The target is a phosphoesterase from Petrotogaceae. Its site is an exposed β-strand edge, flanked by loops and a helix, where a binder can extend the sheet with a strand of its own.

Target sequence: MKLAIISDTHGSLFYFEKAYKYLKEADRVIHLGDYLYHGPRNPLPEGYNPMELSKKLNEFKRKTFITGNCDSQIDMKLLNIPEPVPYAVESYGSFNFFFTHGWNPTIEDAENLAKKYKCQFLIHGHTHIPKFEEKEDITIINPGSVSLPKNNTPHSILIVEINDSIKFEFIDIIKDEKYELK

Starting 66-residue minibinder: RIEIDIDLPEDDDEYIPTYIKIIIDEDDGTYIIILFFNKDGKLIVRIYIDPDGNVSLQVVMPPPLN

In silico complex, binder last:
């Protein structure tokens, strides 16, 4: 079982297309929100084309699309998302995942919810900074941003391979290679 | 495509379901979609079960945390 987990695409077709080869090889695509709109706190990303990006995102059938703070009702309509989804809980093998954006619920509230749902992993976006934080009861992970990375981090996606064990791989989509968080 | 509609007891709480719709789609393996609606006909939770038995619980109207 292979999951491709992305976040914060903010309307960039250019950067999304660099990620696309990893996404099409995955069994399921998870998008943590902020799909089409650049947002008032962000610059326009290279290759900003929300309409064409929405068409590409709609090609995926096996997907989980979480609602972020920049996602309007109009954006969601283009993505065929009839209702907002603040969070989802998903099980793969013996592993439970809590997926959210990180705005509402906040990361702190999401951690408490994830523990109530007996999740080992809380995966969120919003900050545009890749993260892998192992805590006593839960591991908190952020794939980073495909399009608008912050703090000089890569344009990033997360690949999760789930068999008898679980493996997390962060991918620099510009260099087209795995990378280690620092 | 099979659709099953289930009426539940009335409840004034908007976070308690009063109606369930079950959709069974068998075109490309068996998918089960379970939709929970409140008294106002608003979707509060969706459960998605794929052909491999993987479960996605998507919360649309989360109850208050207090």
């Amino acid at each position: 079982m292979k999951l491709a987990i992305i976040s914060d695409t903010h309307g960039s077709l250019f950067y999304f297309e660099k990620a696309y080869k990893y996404l099409k090889e995955a069994d399921r695509v998870i998008h943590l929100g902020d799909y089409l709109y650049h947002g008032p706190r962000n610059p326009l990303p290279e290759g900003y084309n929300p309409m064409e990006l929405s068409k590409k995102l709609n090609e995926f059938k096996r997907k989980t699309f979480i609602t972020g703070n920049c996602d309007s009702q109009i954006d969601m309509k283009l993505l065929n998302i009839p209702e907002p989804v603040p969070y989802a809980v998903e099980s793969y093998g013996s592993f439970n995942f809590f997926f959210t954006h990180g705005w509402n619920p906040t990361i702190e509230d999401a951690e408490n919810l994830a523990k109530k749902y007996k999740c080992q992993f809380l995966i969120h976006g919003h900050t545009h900074i890749p993260k892998f934080e192992e805590k006593e009861d839960i591991t908190i992970i952020n794939p980073g941003s495909v399009s608008l990375p912050k703090n000089n981090t890569p344009h990033s996606i997360l690949i999760v391979e789930i068999n008898d064990s679980i493996k997390f791989e962060f991918i620099d989509i510009i260099k087209d290679e795995k990378y280690e968080l620092k | 495509r099979i659709e099953i509609d289930i009426d539940l007891p009335e409840d004034d709480d908007e976070y308690i379901p009063t109606y369930i719709k079950i959709i069974i789609d068998e075109d490309d393996g068996t998918y089960i979609i379970i939709l929970f609606f409140n008294k106002d006909g608003k979707l509060i939770v969706r459960i998605y079960i794929d052909p491999d038995g993987n479960v996605s619980l998507q919360v649309v109207m989360p109850p208050p945390l207090n």

Val55, Leu57 and Val59, in the binder's fifth strand, make backbone hydrogen bonds with target Ser91, Val89 and Tyr87, respectively. All structures and effects on binding here are computed from a model's assessment of the interface, not measured. Each trial alters the parent, meaning the best binder so far.

What does S56Q, in the fifth strand, do to binding? Predicted affinity decreases sharply. Binder Ser56 lies against target Glu90 and hydrogen-bonds to it, whereas the glutamine variant cannot be placed reliably on the target. Glutamine can also donate a hydrogen bond, but is probably too long for this spot.

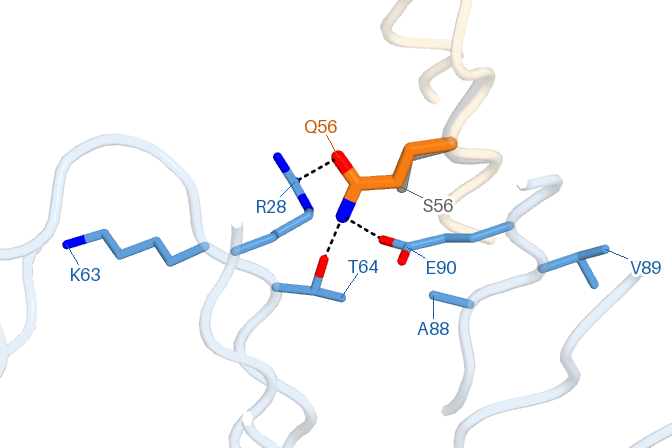
S56Q near target Thr64, Ala88 and Glu90, with the old side chain gray, the new one orange and target residues blue. Only one of the repeated predictions is pictured each time, with dashes for its possible hydrogen bonds; a bond that most other predictions lack is treated as absent in the text.

How does L43F, in a binder loop, fare? The predicted effect is negative. Leu43 only grazes target Glu83, yet with phenylalanine the binding arrangement becomes uncertain. So faint a contact does not explain the loss.

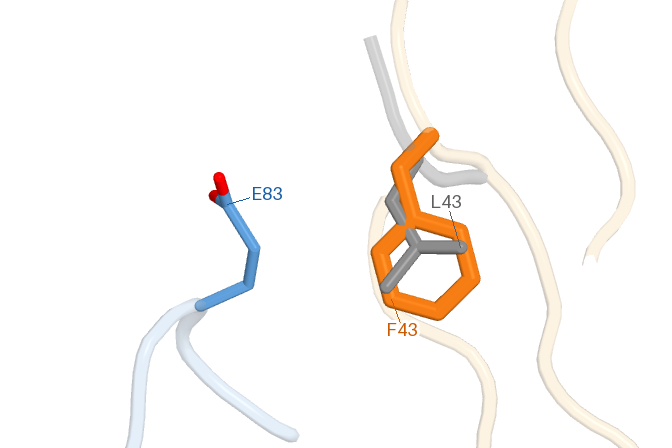
L43F beside target Glu83.

What follows from placing an aromatic ring in the fifth strand with S56Y? It is predicted to diminish binding greatly. Tyrosine keeps a hydroxyl, but holds it far beyond where serine's meets target Glu90, and no dependable complex emerges. As with glutamine, size is the likely problem.

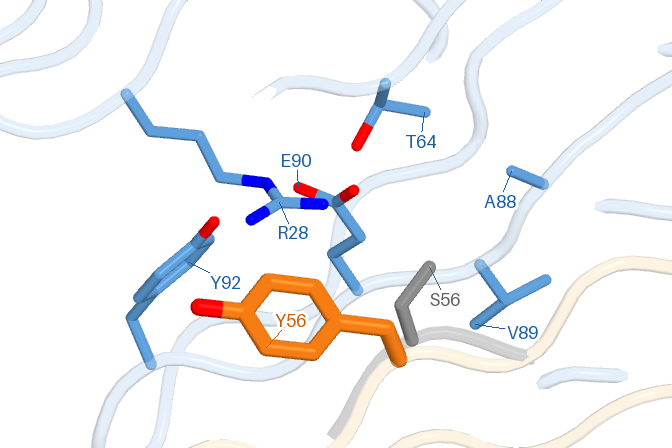
S56Y among target Ala88, Glu90 and Tyr92.

Does Q58E, further along that strand, help or hurt? Predicted affinity decreases. Both side chains rest against target Val85, so the contacts do not tell them apart. Their shapes are similar too, suggesting a cost for putting a negative charge against a nonpolar surface.

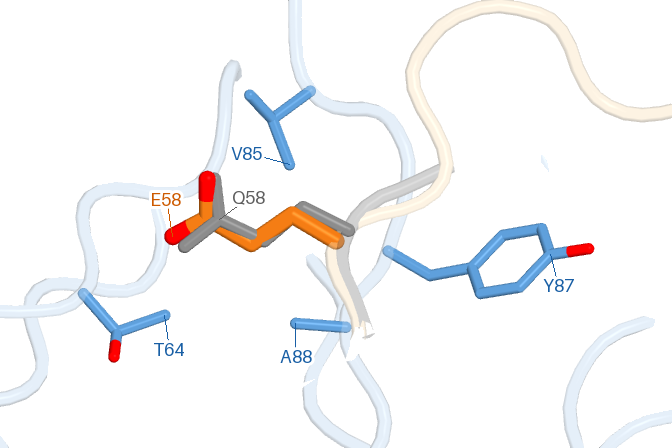
Q58E with target Thr64, Val85 and Ala88.

What is the effect of V59L, also in the fifth strand? The predicted effect is strongly negative. Binder Val59 meets target Tyr87 through both backbone pairing and packing, while the leucine variant has no well-defined placement. Valine's β-branched shape favors strands, and the longer leucine may suit both the strand and the neighboring ring less well.

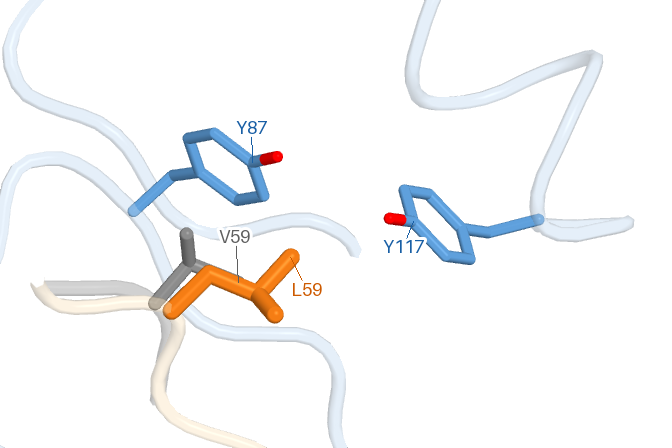
V59L near target Tyr87 and Tyr117.

What happens when L57E/Q58R puts opposite charges into this strand? Predicted affinity decreases steeply. In the parent, Leu57 pairs with target Val89 and Gln58 leans on target Val85; afterward, neither can be located with confidence. A charge beside nonpolar residues could disturb the pairing, but the trial cannot assign the loss to either substitution.

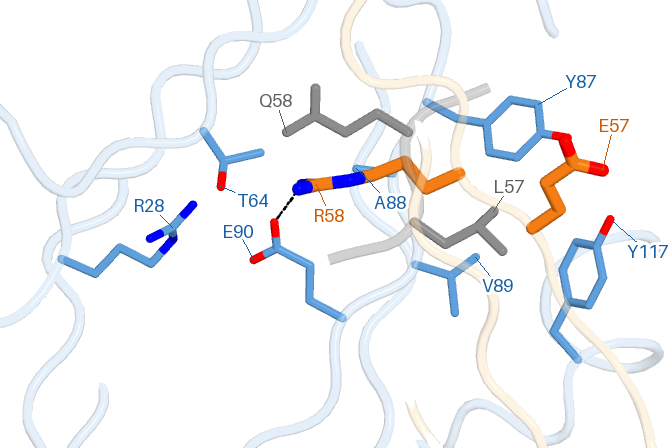
L57E/Q58R with target Thr64, Ala88, Val89 and Tyr117.

How does binding respond to L65Y, in the binder's C-terminal loop? The substitution is predicted to boost binding, and it is carried forward. Leu65 sits against Asp109 and Leu113 of the target helix. Tyrosine keeps both contacts and also reaches target Asn104 and Pro105, so its broad ring and polar tip probably cover this mixed surface more fully.

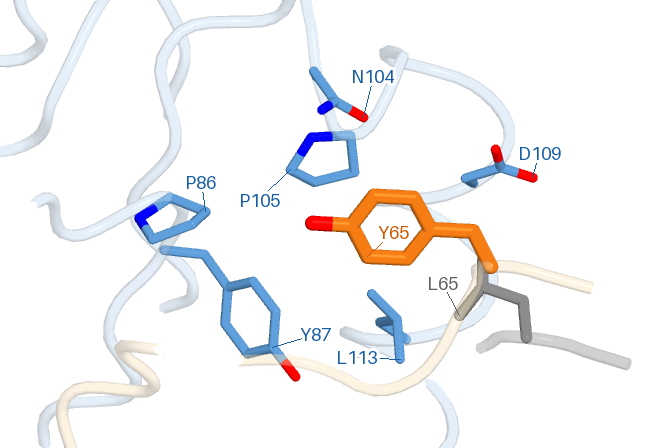
L65Y with target Asn104, Pro105, Asp109 and Leu113.

With Tyr65 in place, what does R46Q/Q58Y do in the fourth and fifth strands? The predicted effect is negative and large. The parent's Arg46 brushes target Val85, and its Gln58 nestles against target Val85 and Ala88. The variant yields no trustworthy arrangement. The ring may crowd the sheet, or the lost positive charge may matter; the two are not separated here.

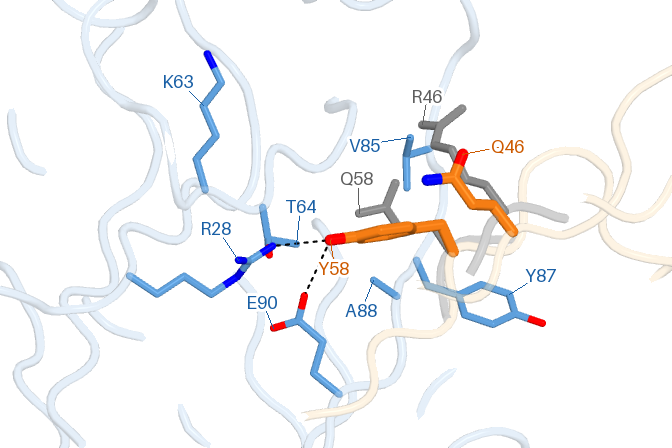
R46Q/Q58Y near target Thr64, Val85 and Ala88.

What comes of P51S/S56D, which alters the fifth strand and the loop before it? The pair is predicted to diminish binding severely. Binder Pro51 only skims target Arg62, while Ser56 bonds to target Glu90, and the variant's position is unresolved. Aspartate would plausibly repel that glutamate, though losing proline could also loosen the loop.

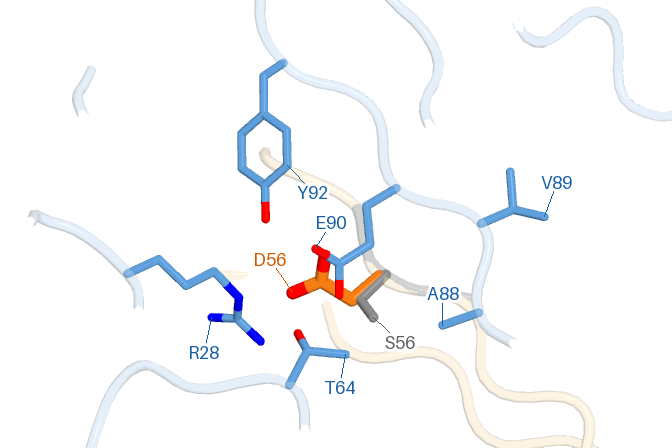
S56D, with the variant laid onto the parent's pose, near target Arg28, Glu90 and Tyr92.

What if Y65F removes the hydroxyl from the C-terminal tyrosine? Predicted affinity decreases, so Tyr65 stays. Phenylalanine still covers target Pro105, Asp109 and Leu113 but no longer reaches Asn104. The polar tip therefore appears to contribute something that the ring alone does not.

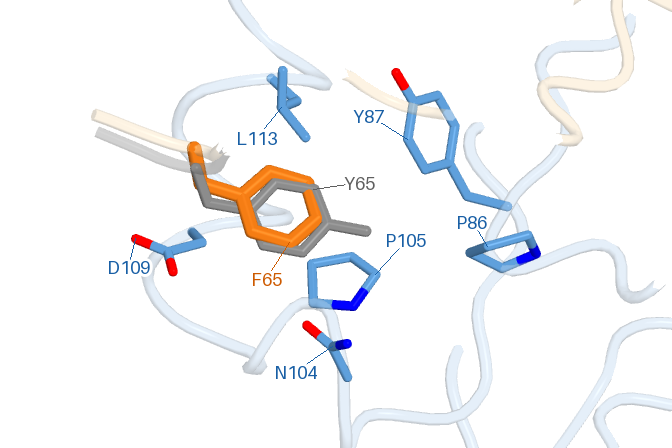
Y65F with target Asn104, Pro105, Asp109 and Leu113.

How does L57Y, in the middle of the pairing strand, compare with the parent? The predicted effect is negative. Tyrosine preserves the backbone bond to target Val89 and adds packing against Val89 and Tyr117. These contacts do not account for the result, and they show that touching more of the target need not improve a prediction.

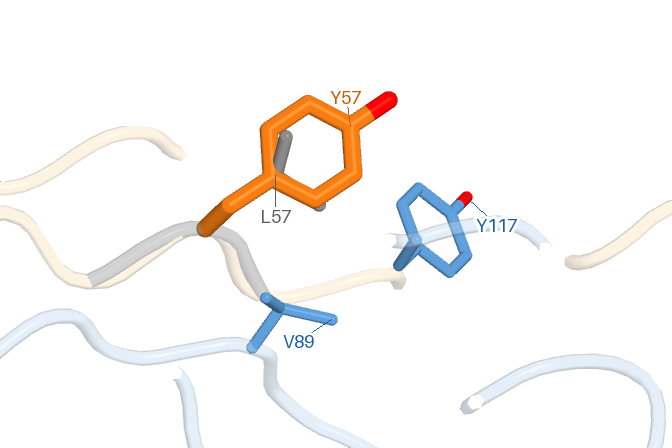
L57Y beside target Val89 and Tyr117.

What results when S56K/Q58A lengthens one side chain of that strand and shortens another? Predicted affinity decreases markedly. The parent's Ser56 bonds to target Glu90 and its Gln58 contacts target Val85 and Ala88, but the variant finds no convincing fit. Although lysine could pair with glutamate in principle, it may be too large here, and alanine may give up useful packing.

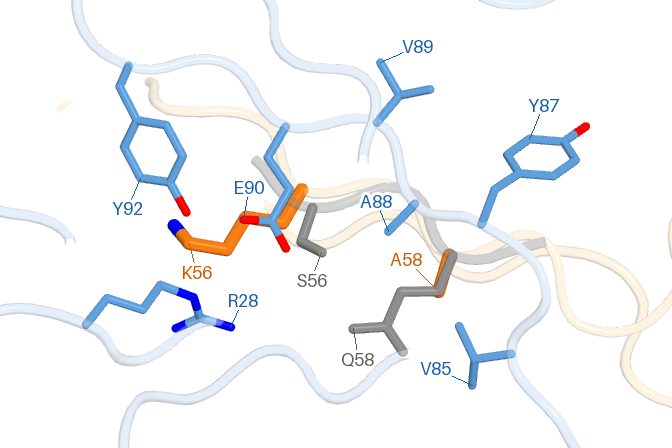
S56K/Q58A with target Val85, Ala88 and Glu90.

What does Y48E do in the binder's fourth strand? Predicted affinity increases, and Glu48 joins Tyr65 in the parent. Tyr48 has no consistent partner on the target, whereas glutamate forms a salt bridge with target Arg28. Binder Tyr31 also gains contact with target Arg62, and binder Gln58 with target Thr64. The charge pair probably helps seat this face of the sheet.

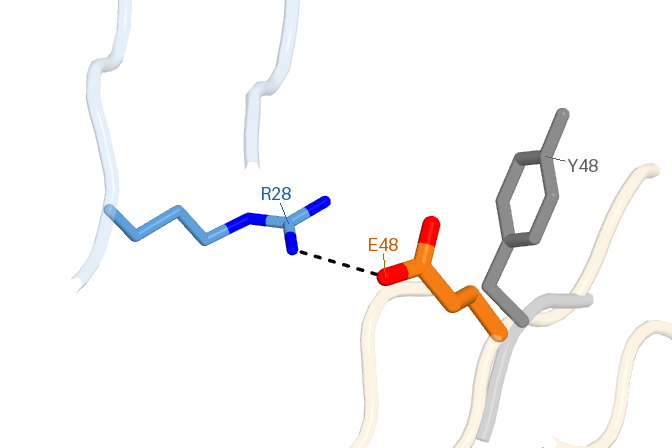
Y48E beside target Arg28.

Does V60A, at the end of the fifth strand, alter binding? The predicted effect is essentially neutral, and the parent keeps valine. Val60 presses against target Glu83, while alanine makes only glancing contact with Glu83 through Pro86. Binder Lys42 now meets Glu83, which may offset the lost packing.

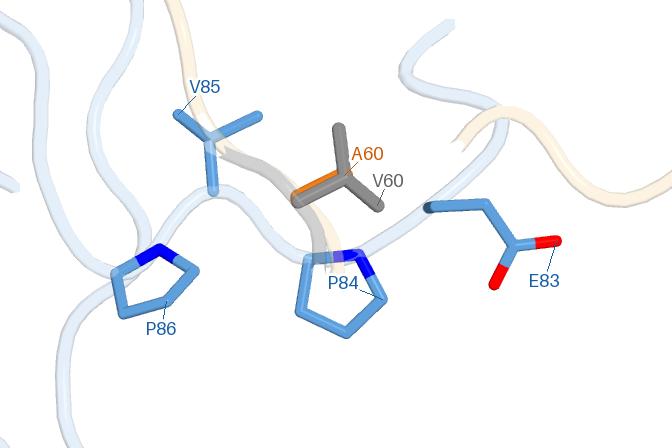
V60A with target Glu83, Pro84, Val85 and Pro86.

What happens when D28N/E48Q turns two acids, in a loop and the fourth strand, into amides? The pair is predicted to diminish binding. Binder Asp28 has a salt bridge and a backbone hydrogen bond with target Arg62, and asparagine keeps neither. Binder Gln48 only brushes target Arg28, in place of the salt bridge, and the contacts of binder Tyr31 with target Arg62 and binder Gln58 with target Thr64 disappear. Negative charge seems to matter opposite these arginines, though each substitution's share is unknown.

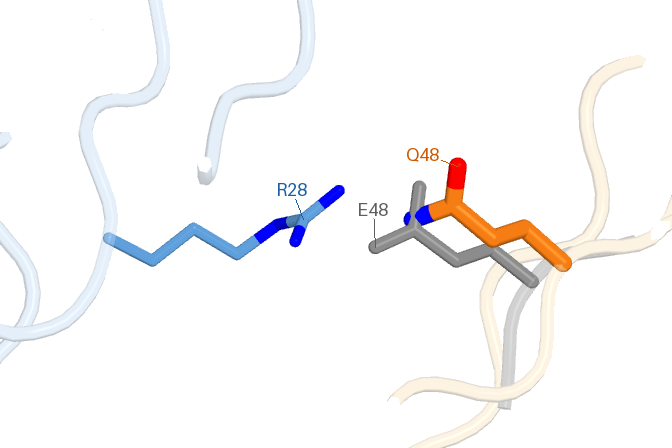
E48Q beside target Arg28.

How does V60A/M61N fare, where the fifth strand gives way to a loop? The predicted effect is positive, and both substitutions are kept. Met61 has no lasting target contact, but Asn61 hydrogen-bonds to target Glu83 and makes a backbone bond with target Pro84. Ala60 again trades valine's packing for light contact, while binder Lys42 settles against target Glu83 and binder Leu57 against target Val89. Since V60A alone is neutral in the same parent, the gain points to Asn61, although it may depend on having alanine beside it.

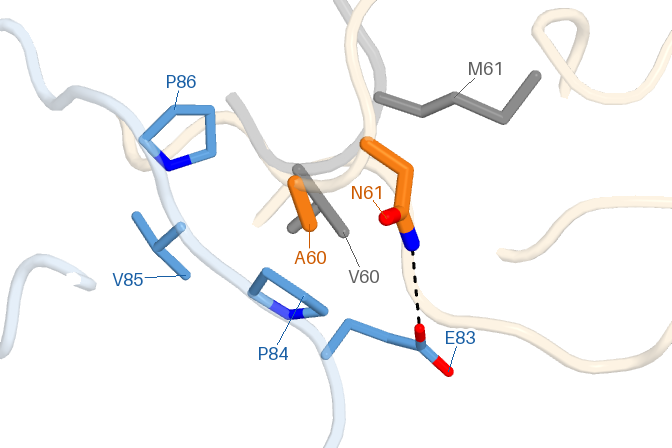
V60A/M61N with target Glu83, Pro84, Val85 and Pro86.

The best design overall carries Y48E/V60A/M61N/L65Y. Its predicted binding is far better than that of the starting design, and its interface is modelled with confidence.

Final sequence: RIEIDIDLPEDDDEYIPTYIKIIIDEDDGTYIIILFFNKDGKLIVRIEIDPDGNVSLQVANPPPYN

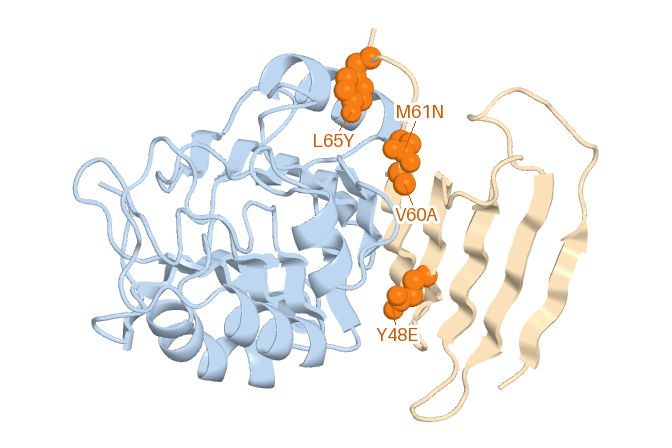
The final complex, with the target pale blue, the binder pale orange and the side chains of Y48E/V60A/M61N/L65Y as orange spheres.

The predictions favor a binder whose residues 55, 57 and 59 pair by backbone with target Ser91, Val89 and Tyr87. Along that strand they prefer a small serine at 56 for target Glu90, leucine at 57, neutral glutamine at 58 and β-branched valine at 59. Around it, they favor an acid at binder position 48 facing target Arg28, asparagine at 61 (with alanine at 60) bonding to target Glu83 and Pro84, and tyrosine at 65 spanning target Asn104, Pro105 and the helix. They argue against larger side chains at binder positions 43, 56, 57 and 59, new charges within the pairing strand, removing the hydroxyl of Tyr65, and neutralizing the pair of acids that face the target's arginines.